# Tuning an antibody Fv against a Marinagarivorans porin

The target is an OmpA-OmpF porin of the OOP family from Marinagarivorans, and the sequence used here may be a single domain of it.

Target sequence: MNYVSINGERYEKRLLDLATTYTTGRGEGELSKKEVLSLITCAKDGMSVTEPELKTLYFIRQNFNFSRAAIELFDAQMLTL

Starting antibody Fv: VH: DVQLQESGPSLVKPSQTLSLTCSVTGDSLSLVAWSWIRKFPGNRLEYMGYVNNNGKAYYNPSLKSRISITRDTSKNQYYLDLNSVTTEDTATYYCANRQLDYWGQGTLVTVSA VL: DIVLTQSPATLSVTPGNSVSLSCRASQSVKNYLHWYQQKSHESPRLLIKYASTRNSGIPSRFRGRGRGTRFRLSINSVETEDFGMYFCQQSLSRISTFGGGTKLEIK

Structure prediction before any mutation:
């Protein structure tokens, strides 16, 4: 598993790369509901979300833009992790 | 690791523009958003706004479009401009990352005639 | 706007005793509630993130609990270095808000 170091903290590269891809090149720079589901599915990987994955999802929550519907879905999903 | 340092004037006259710089070291800025916060006399904290990794900024409505937050990624610097200040803008100003776990040491700005 | 109301405004305690600080949100902030300590002439220090997770390096005598609109910060066996201001902060909104603070002072 690859990590990215930001402010001395390690984050999951796969999740950051997806969020970056979803917020560039597709138009408006916001994560959609569909893209949020994709991120969460990637983090679960058929298993429980790990501590680095959870930390990375919270980082994405604060540092990337979401549509209103997407942030609602994201926050609901985060409560189940 | 990451260090933040605010710089700028400590005294500003009413109606002038308050301009502050946040210099950041030890950080990858392309994936990070940065915030400005102020603390008034009497210990009230106010989140002023932030600028995202794509250069878009978001502001507290209480600042009535007097505020501008910008960045220069080549210099790892973030800027606060607050226009048309009054004595009510006297506060300690902090820069911090978006998650608010890294803060500068703060700079007191007094607005006085 | 989401208003955070902290109580009490001031809490006087003898070192060694335990205290509990309250933060109430005007609407649900889910678990996006964080606690900060600020001592005189220092910057705020993150203590608890996401209601109950201690930040790195924070002593275990600090504990956060709550969800939704009601949150508490507990400090077991208060030490002399714990005196100062305590703030809650919500990050559910794009523009965060802070509580008015609780001053923890020596009795």
């Amino acid at each position: 598993m690859n990590y990215v170091s930001i402010n001395g903290e390690r984050y999951e590269k796969r999740l950051l790369d997806l969020a970056t891809t979803y917020t560039t090149g597709r138009g408006e720079g916001e994560l959609s509901k569909k893209e949020v589901l994709s991120l969460i599915t990637c983090a679960k990987d058929g298993m429980s979300v790990t501590e680095p994955e959870l930390k990375t999802l919270y980082f994405i929550r604060q540092n990337f833009n979401f549509s209103r519907a997407a942030i609602e879905l994201f926050d609901a999903q985060m409560l189940t992790l | 690791d990451v260090q933040l340092q605010e710089s700028g004037p400590s005294l500003v006259k009413p109606s002038q523009t308050l301009s502050l710089t946040c210099s950041v070291t030890g950080d990858s800025l392309s994936l990070v958003a940065w915030s400005w916060i102020r603390k008034f006399p009497g210990n009230r904290l106010e989140y002023m706004g932030y600028v995202n990794n794509n250069g878009k900024a978001y502001y507290n409505p209480s600042l009535k479009s007097r505020i501008s937050i910008t960045r220069d990624t080549s210099k790892n610097q973030y800027y606060l401009d607050l226009n048309s200040v009054t004595t009510e803008d006297t506060a300690t100003y902090y820069c911090a990352n978006r998650q608010l776990d890294y803060w500068g040491q703060g700079t007191l700005v007094t607005v006085s005639a | 706007d989401i208003v955070l109301t902290q109580s009490p405004a001031t809490l006087s305690v003898t070192p060694g005793n335990s205290v509990s600080l309250s933060c109430r949100a005007s609407q649900s902030v889910k678990n996006y509630l964080h606690w900060y300590q600020q001592k005189s002439h220092e910057s705020p220090r993150l203590l608890i993130k996401y209601a109950s997770t201690r930040n790195s390096g924070i002593p275990s005598r600090f504990r956060g609990r709550g969800r939704g609109t009601r949150f508490r910060l507990s400090i077991n066996s208060v030490e002399t270095e714990d005196f100062g201001m305590y703030f809650c902060q919500q990050s559910l909104s794009r523009i965060s808000t802070f509580g008015g603070g609780t001053k923890l002072e020596i009795k």

The site centers on the target's helical residues Tyr58, Phe59, Arg61, Gln62 and Asn63, followed by Phe64 and Asn65 in a loop. Around them lie strand residues Val4 and Ile6, loop residue Asn7, and helical residues such as Leu16, Thr23 and Asp75.

Binder residues carry H: for the heavy chain or L: for the light chain, and unprefixed residues belong to the target. Numbering runs sequentially along each chain. All structures and binding effects here are predicted, not measured. Each trial mutates the current lead, which at first is the starting design.

## Trial 1

Following H:tyrosine 58 to serine and L:tyrosine 50 to valine, how does the binder compare with the starting design? It is predicted to bind worse, so neither mutation is kept.

H:Tyr58 lies against Asn65 and hydrogen-bonds to it, whereas the short serine makes no lasting contact. L:Val50 still touches the target's Tyr58, whose hydrogen bond passes from L:Asn31 to L:His34. Two aromatic rings disappear together, and either loss could be responsible.

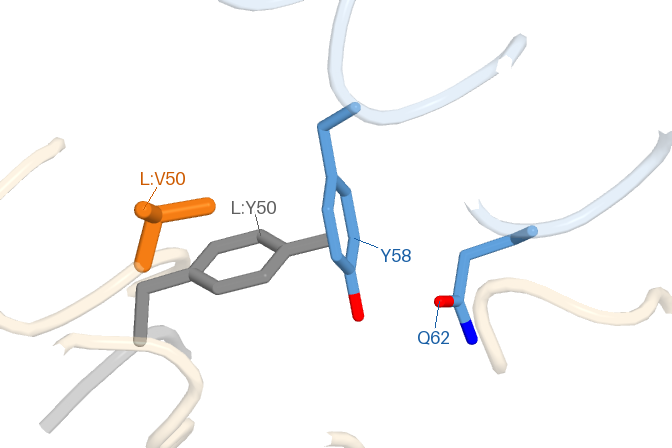
L:tyrosine 50 to valine, with the old side chain in gray, the new one in orange, and target Tyr58 and Gln62 in blue. Here and below, any dashes link polar atoms that lie close in one sampled model; the text follows the consensus of the predictions, so the two can differ.

## Trial 2

Is H:asparagine 54 to glutamine a help, a hindrance, or neither for binding? A help, by prediction, and this variant becomes the current lead.

The asparagine, in CDR-H2, only grazes Asn65. Glutamine hydrogen-bonds to the backbone of Thr23, and neighboring H:Asn53 gains a bond to the backbone of Asn63. One extra methylene probably lets the same amide group reach a new partner.

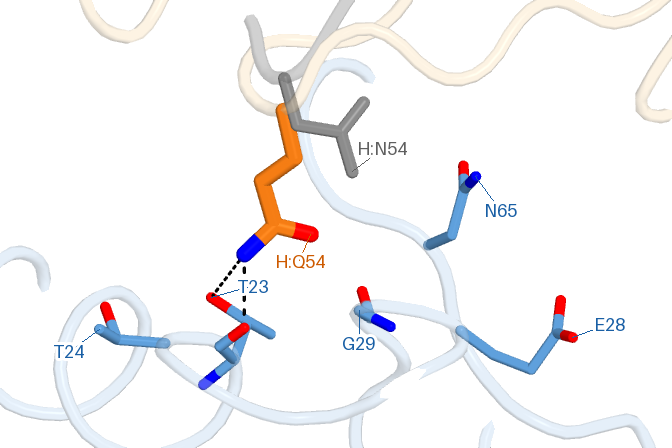
H:asparagine 54 to glutamine, with target Thr23, Glu28 and Asn65.

## Trial 3

Does H:leucine 29 to aspartate make a stronger or weaker binder than the current lead? Much weaker, as modelled, so the leucine stays.

Leucine only brushes Asn7, while aspartate sits against Ile6. Meanwhile H:Leu31 loses its contact with Ile6, and H:Asn53 its bond to Asn63. A carboxylate beside a hydrophobic side chain probably sheds water without compensation, so a new contact need not be a useful one.

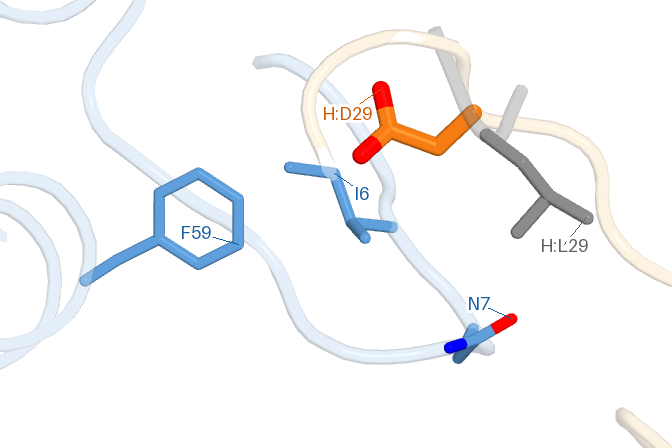
H:leucine 29 to aspartate, with target Ile6, Asn7 and Phe59.

## Trial 4

Does binding survive H:glutamine 54 to tyrosine and L:tyrosine 50 to tryptophan intact? No, it is predicted to weaken sharply, and both are dropped.

H:Tyr54 still bonds to the Thr23 backbone, and L:Trp50 still rests on the target's Tyr58. However, the binder shifts, losing the contacts of H:Leu31 with Ile6, H:Asn53 with Asn63, and H:Gln99 with Gln62. One or both larger rings may fit only by displacing the rest of the interface.

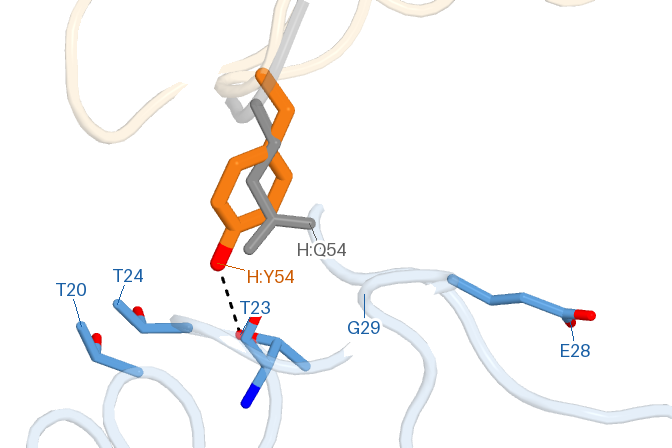
H:glutamine 54 to tyrosine, with target Thr20, Thr23 and Glu28.

## Trial 5

Would a variant with H:serine 28 to arginine and H:arginine 98 to glutamine be preferred for engaging the target? No, the current lead is expected to bind better and remains in place.

H:Arg28 lies along Val4 and Ile6, where serine hardly reached the target. In CDR-H3, H:Gln98 still touches Gln62 but lacks the arginine's hydrogen bond to its backbone. That central bond may matter more than the added packing, though the two mutations are not separated.

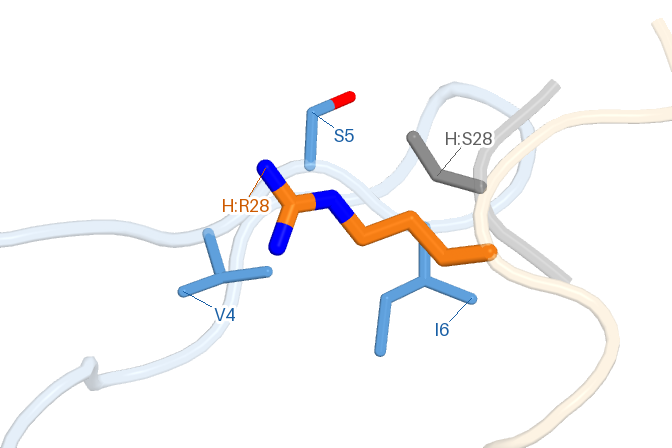
H:serine 28 to arginine, with target Val4, Ser5 and Ile6.

## Trial 6

How does the binder fare with H:leucine 31 to phenylalanine and L:tyrosine 32 to alanine? It fares far worse in the prediction, and neither is carried forward.

In the current lead, H:Leu31 nestles against Ile6, Leu16 and Phe59. L:Tyr32 contacts Tyr58, Arg61 and Asp75, hydrogen-bonding to the last. The variant cannot be placed reliably on the target, so its contacts are unknown. Alanine may remove an anchor, phenylalanine may crowd the hydrophobic patch, or both.

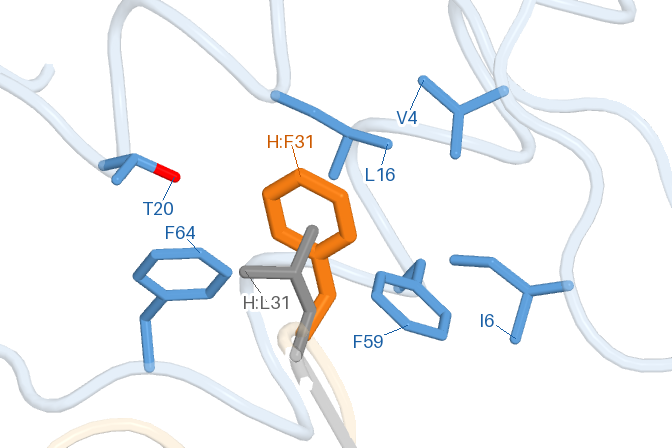
H:leucine 31 to phenylalanine, with target Ile6, Leu16, Phe59 and Phe64.

## Trial 7

Following H:leucine 31 to isoleucine and H:asparagine 53 to glycine, how does the binder compare with the current lead? It is computed to bind comparably, and the lead is unchanged.

Isoleucine keeps Phe59 and trades Ile6 and Leu16 for Phe64. Glycine gives up the bond to the Asn63 backbone. The patch seems to accept another aliphatic side chain of the same size, although a gain and a loss could be cancelling.

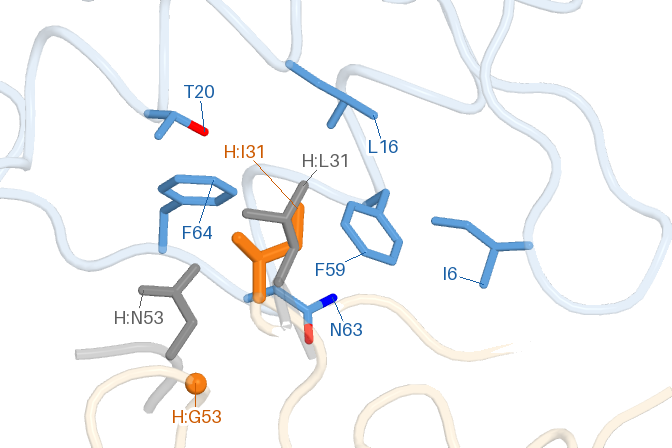
H:leucine 31 to isoleucine and H:asparagine 53 to glycine, with target Phe59, Asn63 and Phe64.

## Trial 8

What is the verdict on H:glutamine 99 to leucine with L:arginine 94 to tyrosine: a help, a hindrance, or neither? A large predicted hindrance, so both are discarded.

H:Leu99 retains glutamine's contact with Gln62 but loses Phe59. L:Tyr94 bonds to the backbone of Phe66, a residue that arginine only skimmed, and leans on Ile71. Elsewhere, H:Asn53 and H:Gln54 lose their bonds to the target backbone. These losses, or removing a polar group near Gln62 and Asn63, may outweigh the gains.

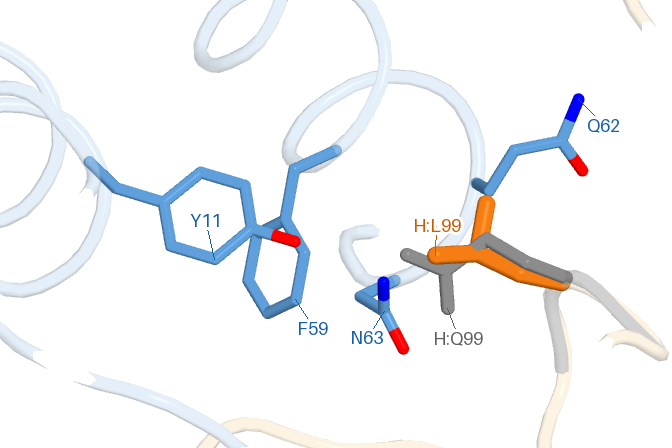
H:glutamine 99 to leucine, with target Phe59, Gln62 and Asn63.

## Trial 9

Is the variant with H:tyrosine 58 to phenylalanine and H:glutamine 99 to glutamate a stronger or weaker binder? Stronger, by prediction, and both mutations join H:Gln54 in the current lead.

Without the hydroxyl, H:Phe58 loses the bond to Asn65 and scarcely touches it, while L:Arg94 gains a bond to that residue. H:Glu99 leaves Phe59, stays against Gln62 and hydrogen-bonds to Asn63. A carboxylate is a good acceptor for amide side chains and plausibly suits this spot, but this pair alone cannot assign the credit.

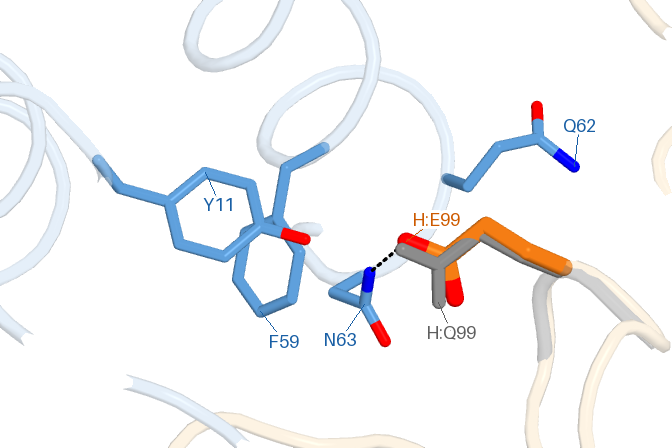
H:glutamine 99 to glutamate, with target Phe59, Gln62 and Asn63.

## Trial 10

Does binding survive H:serine 30 to aspartate and L:asparagine 55 to aspartate intact? Yes, modelled binding is about the same, and the current lead stays.

Neither position has a persistent target contact before or after, although H:Asp27 loses a bond to the Asn7 backbone. The new charges probably remain in water, where they cost little.

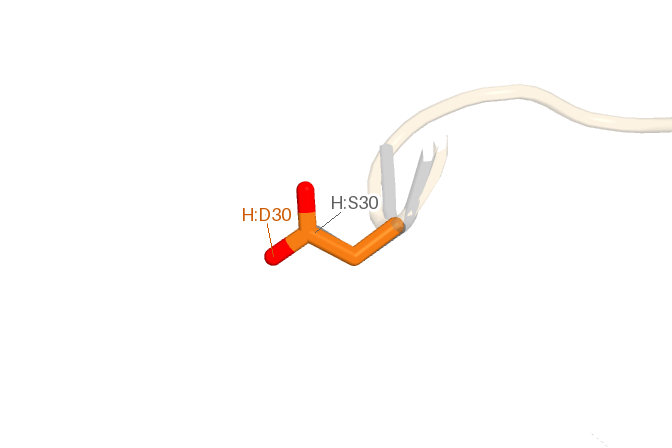
H:serine 30 to aspartate, with no target residue near enough to be drawn.

## Trial 11

Would H:asparagine 52 to aspartate with H:asparagine 53 to histidine be preferred over the current lead? Yes, the variant is predicted to bind better, and both mutations are kept.

Going into this trial, both asparagines only graze the stretch from Asn63 to Asn65. H:Asp52 now hydrogen-bonds to Asn65, while H:His53 bonds to the Asn63 backbone and rests on Phe64. H:Leu29 gains Val4 and Ile6, and H:Leu31 gains Phe64, although some hydrogen bonds go, including that from H:Glu99 to Asn63. An acceptor beside a polar ring appears to match this mix of amides and aromatic surface.

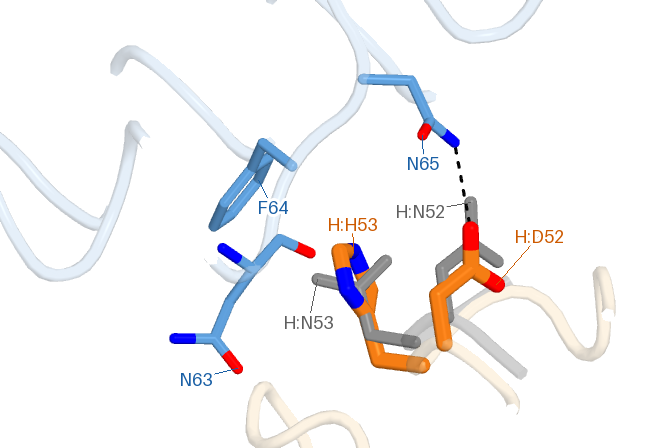
H:asparagine 52 to aspartate and H:asparagine 53 to histidine, with target Asn63, Phe64 and Asn65.

## Trial 12

How does a variant with H:leucine 29 to serine and L:leucine 92 to tyrosine fare against the target? About as well as the current lead, by computation, so it is not adopted.

H:Ser29 keeps Ile6 but loses Val4. L:Tyr92 preserves the bond to Arg61, which uses the binder's backbone and so needs no particular side chain. The tolerance of serine suggests that aspartate's trouble in trial 3 is its charge.

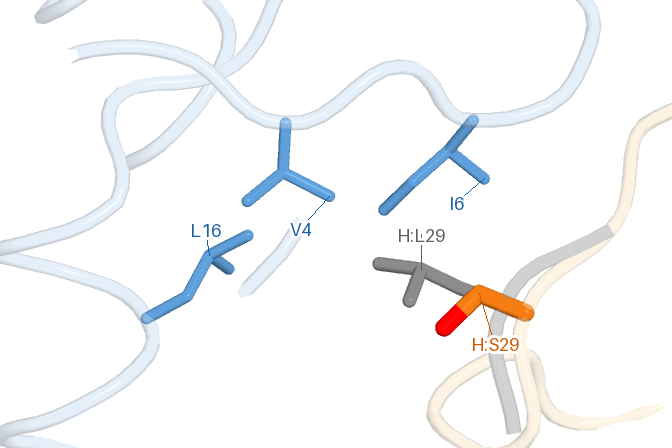
H:leucine 29 to serine, with target Val4, Ile6 and Leu16.

## Trial 13

Is H:phenylalanine 58 to tyrosine a help, a hindrance, or neither? Neither, really, in predicted binding, so phenylalanine stays.

In the current lead, H:Phe58 lies against Asn65, and tyrosine exchanges that packing for a hydrogen bond. Either ring seems to serve. This reversal points to H:Glu99 as the likelier source of the gain in trial 9, though the surrounding residues have since changed.

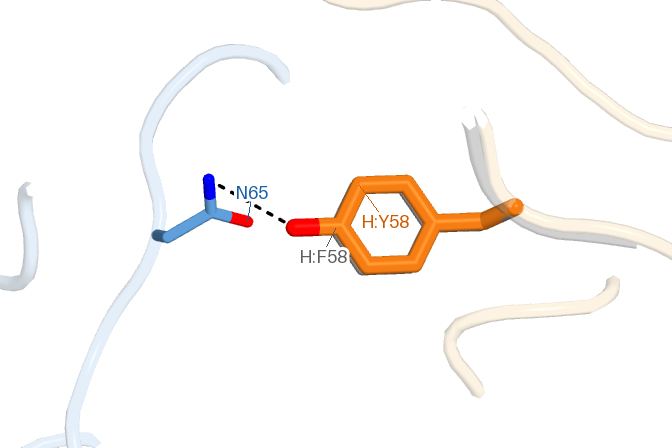
H:phenylalanine 58 to tyrosine, with target Asn65.

## Trial 14

Do L:tyrosine 32 to glutamine and L:serine 91 to glycine give a stronger or weaker binder? Weaker, as modelled, and both are set aside.

L:Gln32 hydrogen-bonds to Gln62 and Asp75 but lacks the ring's packing against Tyr58, Arg61 and Asp75. L:Gly91 keeps the backbone bond to Gln62. Together with trial 6, this suggests that the ring matters, although neither trial isolates it and glycine may also loosen its loop.

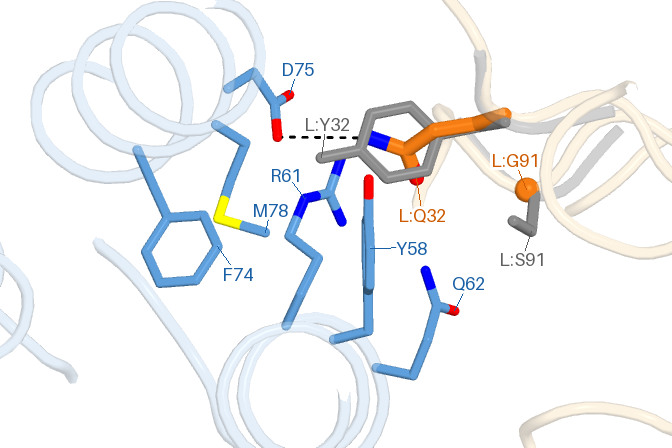
L:tyrosine 32 to glutamine and L:serine 91 to glycine, with target Tyr58, Arg61, Gln62 and Asp75.

## Trial 15

Does binding come through H:serine 28 to asparagine and H:leucine 29 to methionine intact? Yes, it is expected to be about the same, and the current lead stands.

H:Asn28 bonds to the Ser5 backbone, where serine had no stable contact. H:Met29 touches Asn7 in place of Val4 and Ile6. Asn7 also gains bonds to the H:Asp27 backbone but loses contact with H:Tyr102. This edge of the site appears to allow several similar-quality arrangements.

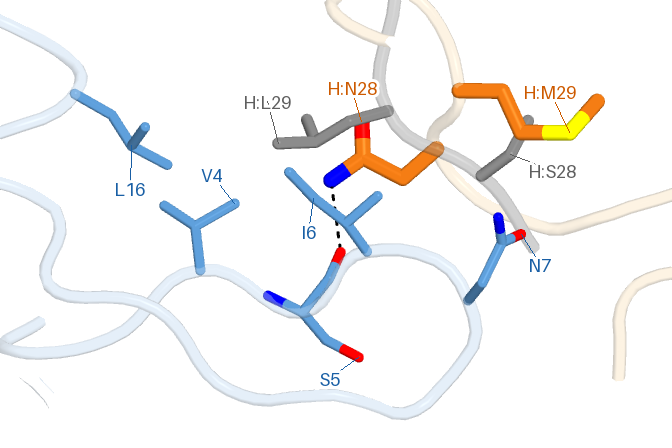
H:serine 28 to asparagine and H:leucine 29 to methionine, with target Val4, Ser5, Ile6 and Asn7.

## Trial 16

Would L:serine 56 to proline be preferred for engaging the target? No; neither version is predicted to bind better, so serine remains.

Both residues make only glancing contact with Glu9, probably too little to influence binding.

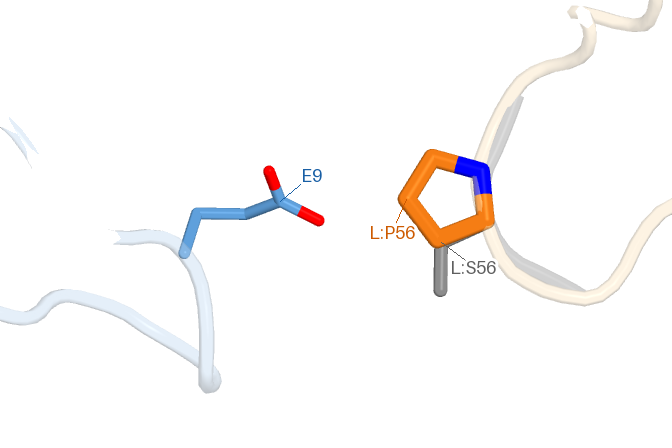
L:serine 56 to proline, with target Glu9.

## What this target wants

The best design overall comes from trial 11 and is predicted to bind far better than the start, with a confidently modelled interface. Its mutations give it H:Asp52, H:His53, H:Gln54, H:Phe58 and H:Glu99.

Final design: VH: DVQLQESGPSLVKPSQTLSLTCSVTGDSLSLVAWSWIRKFPGNRLEYMGYVDHQGKAFYNPSLKSRISITRDTSKNQYYLDLNSVTTEDTATYYCANRELDYWGQGTLVTVSA VL: DIVLTQSPATLSVTPGNSVSLSCRASQSVKNYLHWYQQKSHESPRLLIKYASTRNSGIPSRFRGRGRGTRFRLSINSVETEDFGMYFCQQSLSRISTFGGGTKLEIK

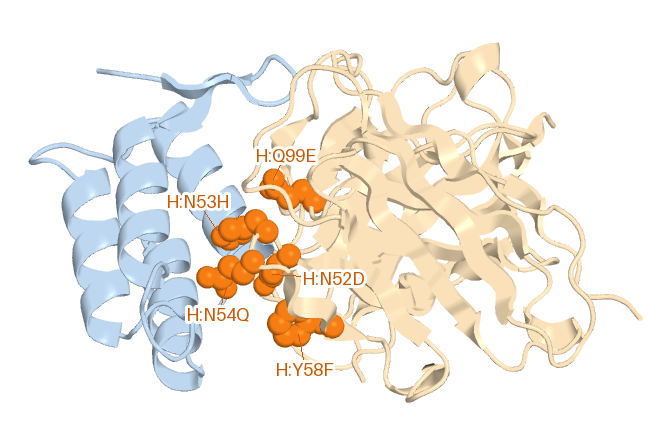
The whole final complex, with the target in pale blue, the binder in pale orange, and side chains that differ from the start as orange spheres.

The predictions favor polar partners along Gln62 to Asn65: H:Arg98 and H:Glu99 at Gln62, and the pair H:Asp52 and H:His53 at Asn63, Phe64 and Asn65. The binder's backbone adds bonds from H:Ala33, L:Ser91 and L:Leu92. H:Gln54, an amide long enough to reach the Thr23 backbone, is the only gain shown by a single mutation.

Around this center, they favor a medium-sized aliphatic residue such as H:Leu31 against Phe59 and Phe64, the rings of L:Tyr32 and L:Tyr50 against the target's Tyr58, and either H:Phe58 or H:Tyr58 beside Asn65.

They argue most directly against aspartate in place of H:Leu29, next to hydrophobic Ile6. With less certainty, because the mutations come in pairs, they also discourage removing those aromatic rings, enlarging H:Leu31, H:Gln54 or L:Tyr50, giving up the hydrogen bond of H:Arg98, and combining H:Leu99 with L:Tyr94.